The target is a pyridoxamine 5'-phosphate oxidase N-terminal domain-containing protein from Katanobacteria.

Target sequence: MSNPIPQEIQEFIKEGFVMTLAVADKNPWVNTIYYGCDDELILYVVTGPETRHGKVLKINNNVAFNIFDSHQKITDNKIGIQGTGVCEPVTNVLELAKGLMLWHKANPGVETQITAENIKLFSKRRIYKITPNYLKLFNKERFGGDGYLIWDGTQI

Starting minibinder: MDDEETEELFELVQEVIKEDEGLSEEQERFLYMVYLFAKEVIKDTEDYDEDELRKVFREVVKMLLNS

A model of the two together, with the target as the first chain:
């Protein structure tokens, strides 16, 4: 059955470009990571498999993430996303090219750093995709009551 | 992935850059970025054949020219 992600959640994620990503094996770990996304809200990120979080992803690809503006003060209407998903390397070259285009569109300027001398620095990077399975958007002014909107990808 | 497959992919990118009068300098740099990432994916998987790679890079060029 169709279970579309609500438009308000889609718009918030599509306007953003950076998240805090949480991974875990025995112990939790977090890192800041930049993302682009497609119309189906697959999130594409560029990172390295030999980073601390990259090594954890080889063992456990379940992730959590948080997207919000850290300059919001306690008295502001706080808006943000809390979510979970599956984070895995992109192994199809056409999907890799698409993900890189989306990532670059959301995070421009990296291409000015690619030179003949710098090419080796990129050899340790990969494209990963995060497929969300649960999203919670906080916006008390928008949603009233409990102040959030939930999408649960497991609901029929 | 062996050195011959890597060299062929690089040569394809070079042919596209030289042959296409419509690519901007930014688009050419993007093609090199795709080449760098594709090379590493091919090393990791060892399953790509040469014809599939050529088709993929032609599709990337189409995406760039239509974007």
């Amino acid at each position: 059955m169709s279970n579309p992600i609500p438009q308000e959640i889609q718009e918030f994620i599509k306007e953003g470009f950076v998240m805090t990503l949480a991974v875990a094996d025995k112990n939790p770990w977090v890192n800041t990571i930049y993302y682009g996304c497609d119309d189906e809200l697959i999130l594409y990120v560029v990172t390295g498999p030999e980073t601390r979080h990259g090594k954890v992803l080889k063992i456990n690809n379940n992730v959590a993430f948080n997207i919000f503006d850290s300059h919001q003060k306690i008295t502001d209407n706080k808006i943000g996303i809390q979510g979970t998903g599956v984070c895995e390397p992109v192994t199809n070259v056409l999907e890799l090219a698409k993900g890189l285009m989306l990532w670059h569109k959301a995070n421009p300027g990296v291409e000015t750093q690619i030179t003949a001398e710098n090419i080796k620095l990129f050899s340790k990077r990969r494209i990963y995709k995060i497929t969300p399975n649960y999203l919670k958007l906080f916006n008390k002014e928008r949603f009233g009551g409990d102040g959030y909107l939930i999408w649960d990808g497991t609901q029929i | 992935m062996d050195d011959e497959e890597t060299e062929e992919l690089f040569e394809l990118v070079q042919e596209v850059i030289k042959e296409d009068e419509g690519l901007s300098e930014e688009q050419e740099r993007f093609l090199y970025m795709v080449y760098l990432f594709a090379k590493e994916v091919i090393k990791d998987t060892e399953d790509y054949d040469e014809d599939e790679l050529r088709k993929v890079f032609r599709e990337v060029v189409k995406m760039l020219l239509n974007s």

All structures and changes in binding here are computed predictions, unconfirmed by measurement.

The first candidate is Thr45→Asn, in a binder loop where the threonine rests against the target's Thr91. The substitution is predicted to improve binding, and this becomes the best design so far. Asn45 makes no lasting contact with the target, so the contacts don't explain the gain. Asparagine may simply suit the shape of the loop better.

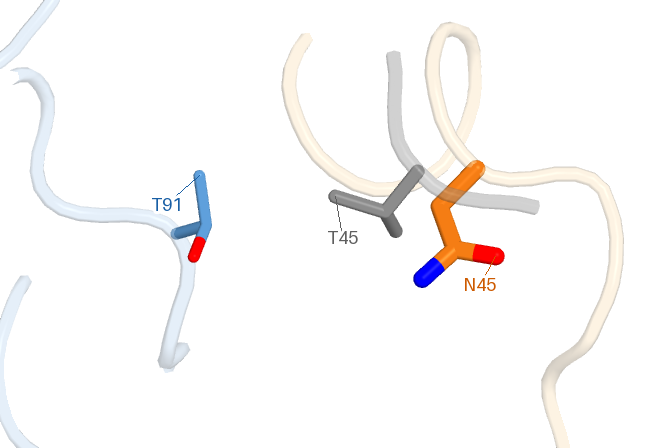
Thr45→Asn beside target Thr91, with the old side chain in gray, the new one in orange and the target's residue in blue. Dashes in these pictures mark polar contacts in a single prediction; a bond that most other predictions lack is treated as absent in the text.

Next comes Glu26→Gln + Met63→Arg. Glu26, in binder helix 2, lies against the similarly charged target Glu111, while Met63, in helix 3, touches target Leu94, Lys98 and Met101. The pair is expected to reduce affinity and is dropped. Gln26 still meets Glu111, but Arg63 retains only Met101, and several other contacts rearrange. Putting a positive charge near Lys98 may cost more than relieving the repulsion gains, though neither substitution is tested alone.

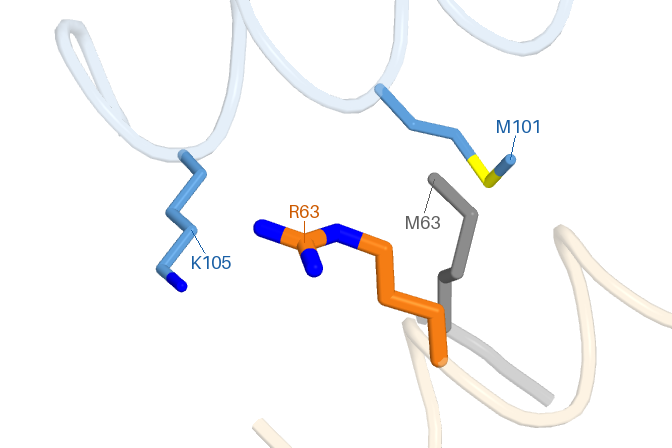
Met63→Arg near target Met101 and Lys105, with the old binder laid onto the new pose.

Val56→Ile enlarges a helix 3 residue that sits against target Val93 and Leu94. It is predicted to be harmless but no real help, so valine stays. Isoleucine touches the same residues, suggesting that its extra carbon finds nothing new to fill.

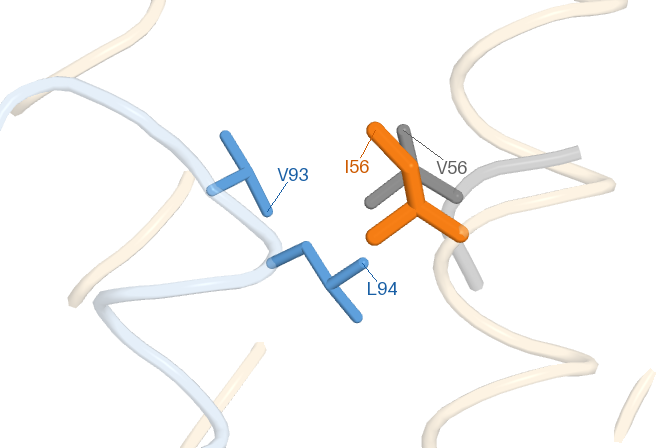
Val56→Ile next to target Val93 and Leu94.

Glu59→Ile replaces a helix 3 glutamate that only grazes target Leu94. This is predicted to impair binding severely and is not kept. Ile59 does settle against Leu94, while binder Val34 shifts from target Ala97 to Leu100, but that hardly accounts for so large a loss. Perhaps the glutamate's charge or greater helix propensity matters at this edge of the interface.

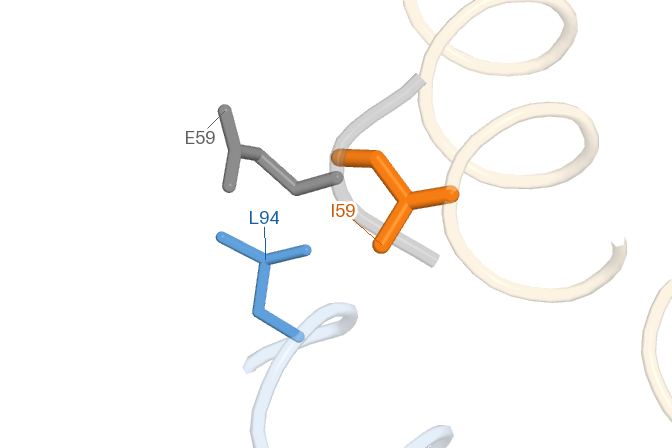
Glu59→Ile beside target Leu94.

Glu40→Gln + Asp44→Val removes two negative charges from helix 2. Glu40 leans on target Ser123 and Arg126, and Asp44 forms a salt bridge with that arginine. The combination is predicted to be harmful, so both acids stay. Gln40 still touches Arg126 and hydrogen bonds to the Ser123 backbone, but Val44 scarcely reaches the arginine. The likely cost is the loss of charge pairing.

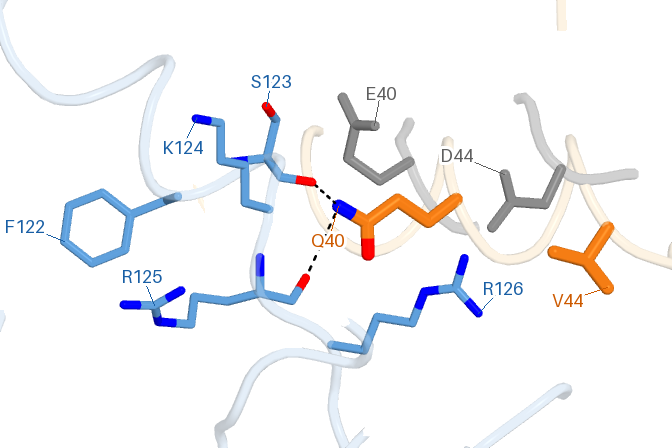
Glu40→Gln + Asp44→Val facing the target stretch from Phe122 to Arg126.

Phe37→Met + Ala38→Gln + Val60→Ile alters the middle of the interface. In helix 2, Phe37 nestles among target Val46, Leu96, Leu100, Arg125, Arg126 and Ile127, and Ala38 touches target Val93. Val60, in helix 3, meets target Ala97. The candidate is expected to reduce affinity and is set aside. Met37 loses Val46 and Arg126, while Gln38 and Ile60 keep their predecessors' partners. Methionine's flexibility could be responsible, as could crowding by either of the enlarged side chains.

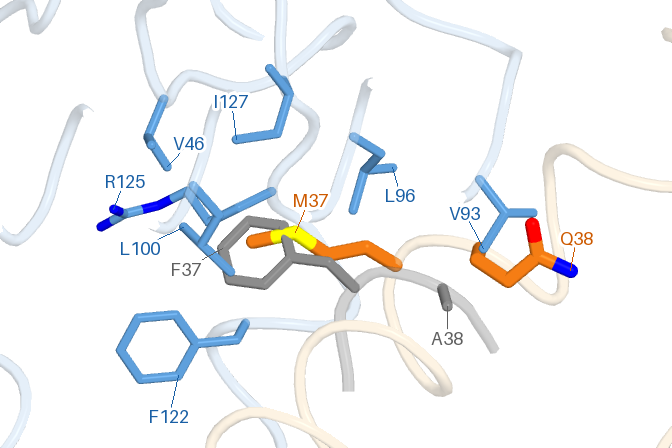
Phe37→Met + Ala38→Gln among target residues including Val46, Val93, Leu96, Leu100 and Ile127.

Phe30→Leu + Val34→Ile changes neighboring turns of helix 2, where Phe30 covers target Leu100, Met101 and His104 and Val34 touches target Ala97. Together they are predicted to be helpful, and both join Asn45 in the best design so far. Leu30 keeps Met101 and His104, while Ile34 holds Ala97 and takes over Leu100. Binder Met33 also gains target Val110 and Glu111, and binder Leu36 gains target Ile114. Redistributing the bulk may let the helix seat more evenly.

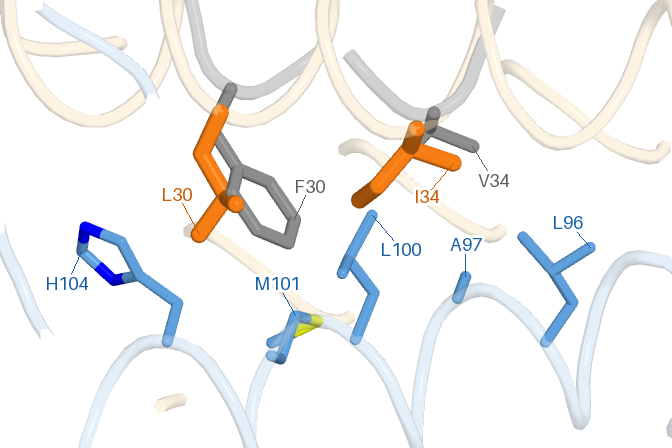
Phe30→Leu + Val34→Ile against target Leu96, Ala97, Leu100, Met101 and His104.

Val56→Trp + Met63→Tyr puts aromatic rings on helix 3. At this stage Val56 contacts target Val93 and Leu94, and Met63 contacts target Ala97, Lys98 and Met101. The pair is predicted to be very harmful and is discarded. The binder can no longer be placed reliably on the target, so its new contacts are unknown. One or both rings may be too large for this face.

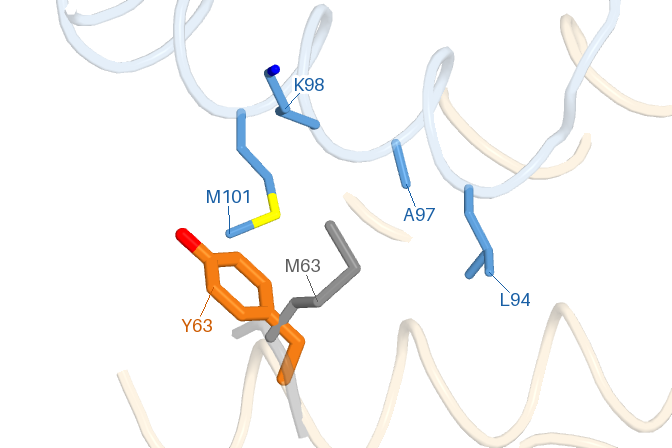
Met63→Tyr near target Leu94, Ala97, Lys98 and Met101, with the variant laid onto the earlier design's pose.

Asp2→Ser affects the binder's N-terminal loop, which at this position has no persistent contact with the target. Affinity is expected to stay about the same, and aspartate is retained. Serine doesn't engage the target either, which probably explains the indifference.

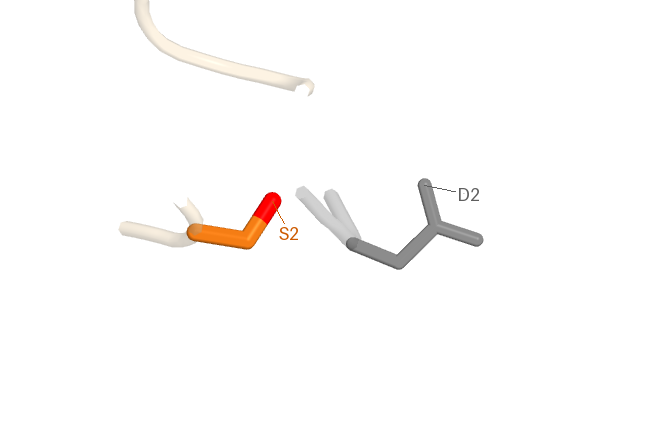
Asp2→Ser, with the old binder laid onto the new pose and no target residue near enough to draw.

Lys18→Glu + Val56→Ile reverses a helix 1 charge that has no steady partner on the target and again enlarges the valine facing target Val93 and Leu94. Predicted binding hardly changes, and neither substitution is adopted. Glu18 stays out of contact and Ile56 keeps the same neighbors. Binder Phe37 picks up target Phe122, while a salt bridge from binder Glu40 to target Arg126 disappears, apparently at little net cost.

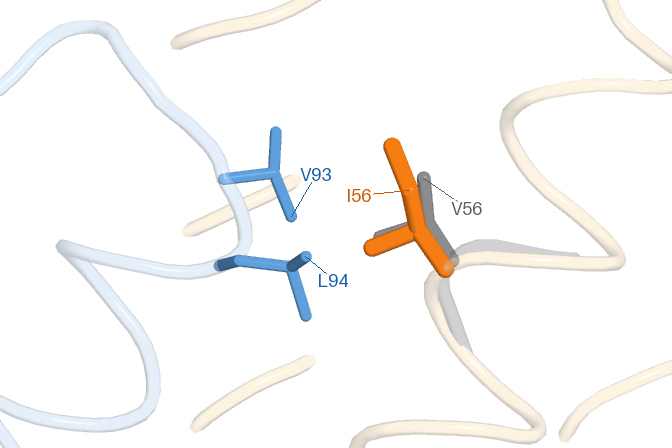
Val56→Ile from the paired substitution, with target Val93 and Leu94.

Val56→Ile then returns alone, at the same spot against target Val93 and Leu94. It is again predicted to be harmless, without enough benefit to be kept. Both contacts persist, though binder Ala38 loses touch with Val93. This position seems to accept either small branched side chain.

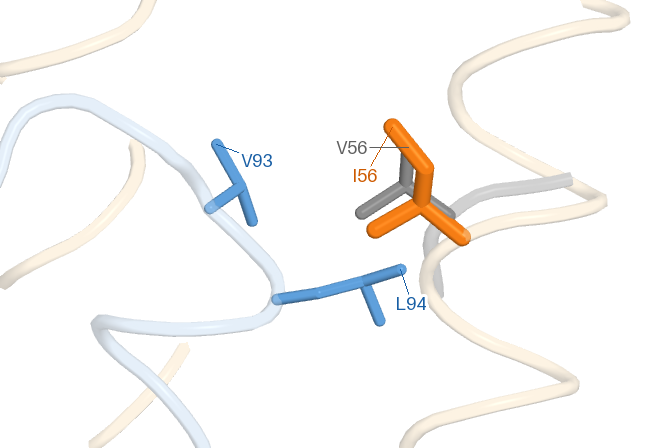
Val56→Ile alone, beside target Val93 and Leu94.

The next candidate is Glu40→Gly + Tyr48→Arg + Leu64→Ile. Glu40 touches target Ser123 and forms a salt bridge with target Arg126. The loop residue Tyr48 lies on target Val93 and hydrogen bonds to its backbone, and Leu64 in helix 3 meets target Met101. The set is predicted to impair binding and is rejected. Gly40 offers just a backbone hydrogen bond to Arg126, Arg48 disengages from the target, and Ile64 keeps Met101. The lost glutamate and tyrosine interactions are both plausible causes, but their effects can't be separated here.

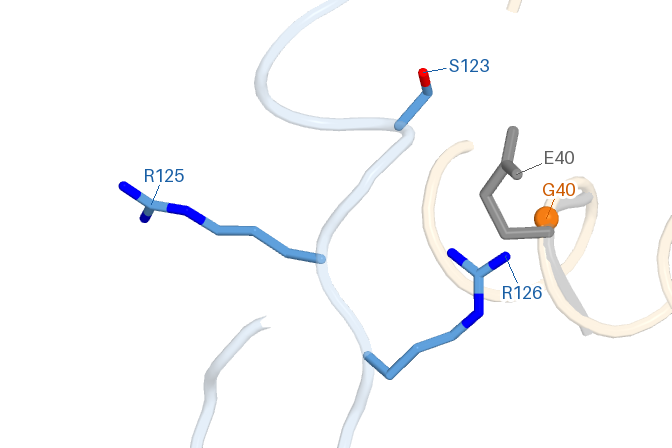
Glu40→Gly near target Ser123, Arg125 and Arg126.

Leu30→Ile + Phe37→Leu + Ala38→Ser revisits helix 2. Leu30 touches target Met101 and His104, Phe37 occupies the target pocket around Leu96, Leu100 and Ile127, and Ala38 meets target Val93. This candidate is expected to enhance affinity and becomes the best design so far. Ile30 keeps only His104, and Ser38 stays on Val93. Leu37 gives up target Val46 and Arg126 but adds Phe122, which binder Met33 now reaches too, and binder Val41 gains target Asn92. Met37 gave up the same contacts earlier, so losing them need not be decisive. A compact, branched leucine may let the helix settle toward Phe122, although the credit belongs to the three substitutions jointly.

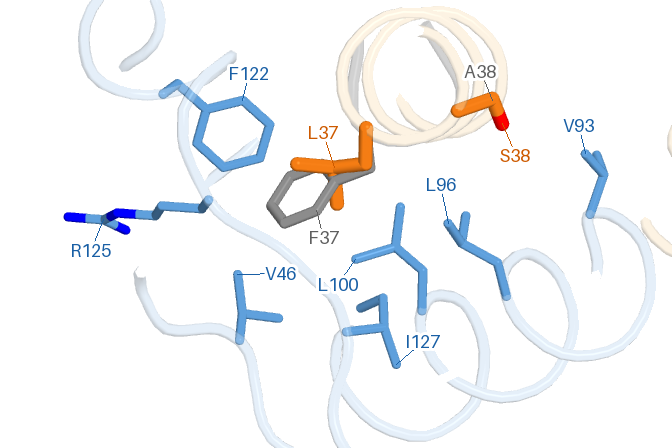
Phe37→Leu + Ala38→Ser among target residues including Val93, Leu96, Leu100, Phe122 and Ile127.

Glu40→Gly + Leu64→Ile replaces the glutamate paired with target Arg126 and the leucine on target Met101, this time leaving binder Tyr48 in place. It is predicted to be harmful and is not carried forward. Ile64 still reaches Met101, whereas Gly40 only brushes Arg126, making the glycine the likelier cause.

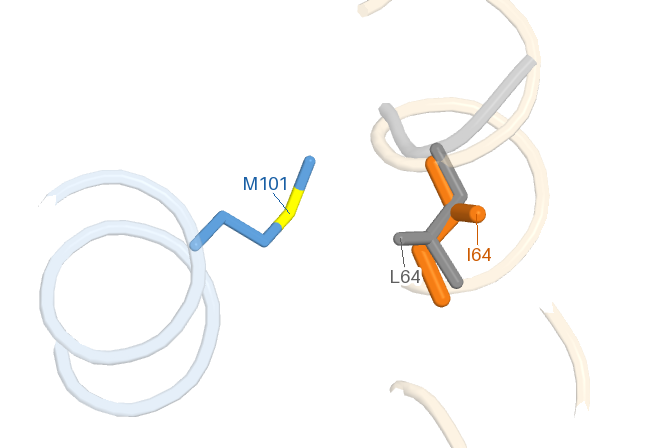
Leu64→Ile beside target Met101.

In Leu36→His + Tyr48→Arg, the helix 2 leucine starts out against target Ile119 and Phe122, and the tyrosine has its packing and hydrogen bond with target Val93. The pair is expected to reduce affinity, so neither is kept. His36 holds only Ile119, and Arg48 again finds no stable partner. New contacts from binder Glu26 and Arg29 to target Glu111 evidently don't compensate. Both candidates containing Arg48 fare worse, which suggests that the tyrosine matters, though it is never changed alone.

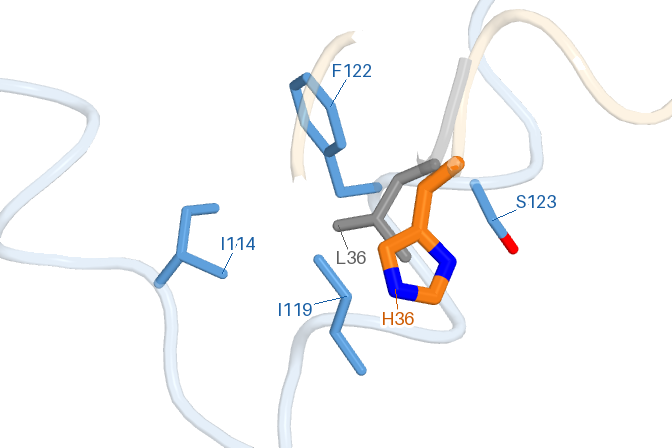
Leu36→His near target Ile114, Ile119, Phe122 and Ser123.

Glu40→Gly is now made by itself, removing the side chain that lies along target Arg126 and pairs with its charge. This is predicted to impair binding, and glutamate stays. Gly40 makes little contact with the arginine, and binder Val41 moves from target Asn92 to Leu96. Since the salt bridge vanished earlier with little effect, lost packing and glycine's tendency to loosen helices may contribute alongside the missing charge.

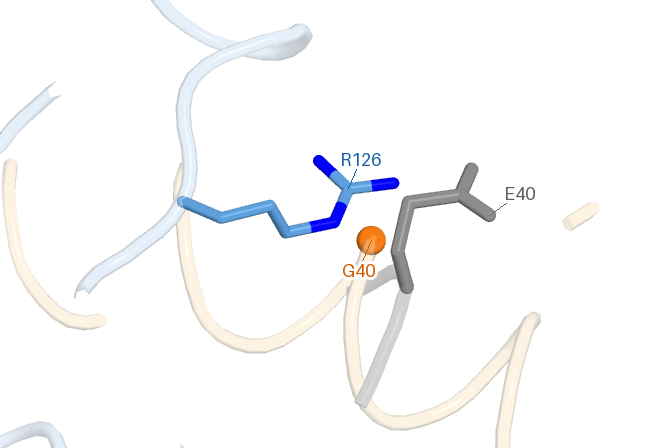
Glu40→Gly opposite target Arg126.

Leu64→Trp enlarges the helix 3 residue resting on target Met101. It is expected to reduce affinity sharply and is discarded. Trp64 still touches Met101, but helix 2 changes its footing: binder Leu37 loses target Phe122 and binder Ser38 loses target Val93, while contacts around target His104 and Glu111 reshuffle. The large ring may be levering the binder out of position.

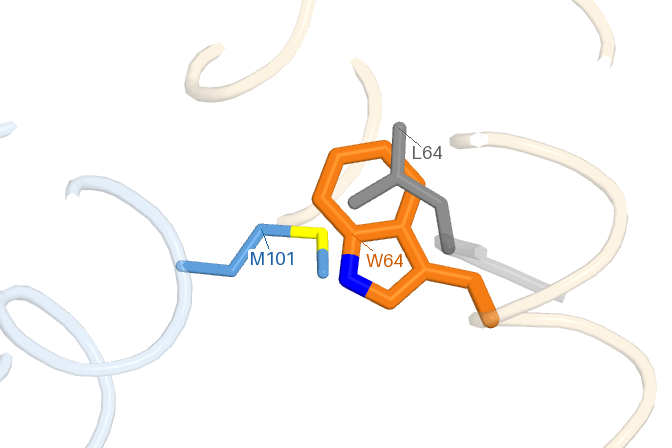
Leu64→Trp beside target Met101.

The best design overall carries Phe30→Ile + Val34→Ile + Phe37→Leu + Ala38→Ser + Thr45→Asn relative to the start. Together these are predicted to improve binding greatly, and the interface is modelled with confidence.

Final minibinder: MDDEETEELFELVQEVIKEDEGLSEEQERILYMIYLLSKEVIKDNEDYDEDELRKVFREVVKMLLNS

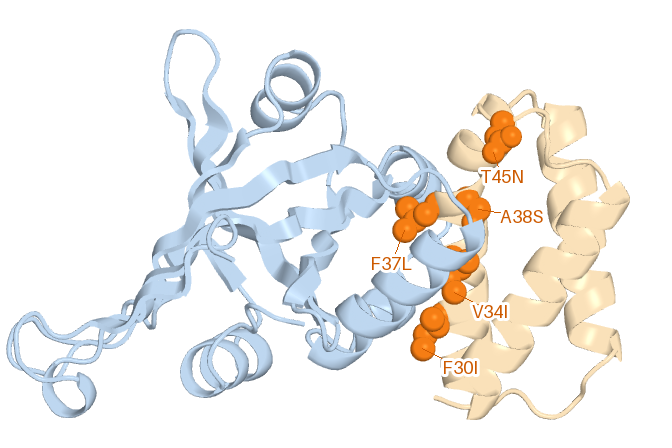
The final complex, with the target in pale blue, the binder in pale orange and the side chains that differ from the start as orange spheres.

Against this target, the predictions favor medium-sized hydrophobic side chains along binder helix 2: Ile30 on target His104, Met33 and Ile34 around target Leu100, Leu36 on target Ile119 and Phe122, and Leu37 in the target pocket lined by Leu96, Leu100 and Ile127. Both of the starting interface phenylalanines give way to aliphatic residues, though always alongside other substitutions. Around this core, the favored design keeps a small residue at 38, a glutamate at 40 for target Arg126, a tyrosine at 48 for target Val93 and its backbone, and an asparagine in the loop at 45.

On helix 3, the predictions favor valine or isoleucine at 56, glutamate at 59, methionine at 63 and leucine at 64. They argue against large aromatic rings on that helix, isoleucine at 59 and glycine at 40. On the less direct evidence of combined substitutions, they also discourage arginine at 48 or 63, histidine at 36, and neutralizing both Glu40 and Asp44.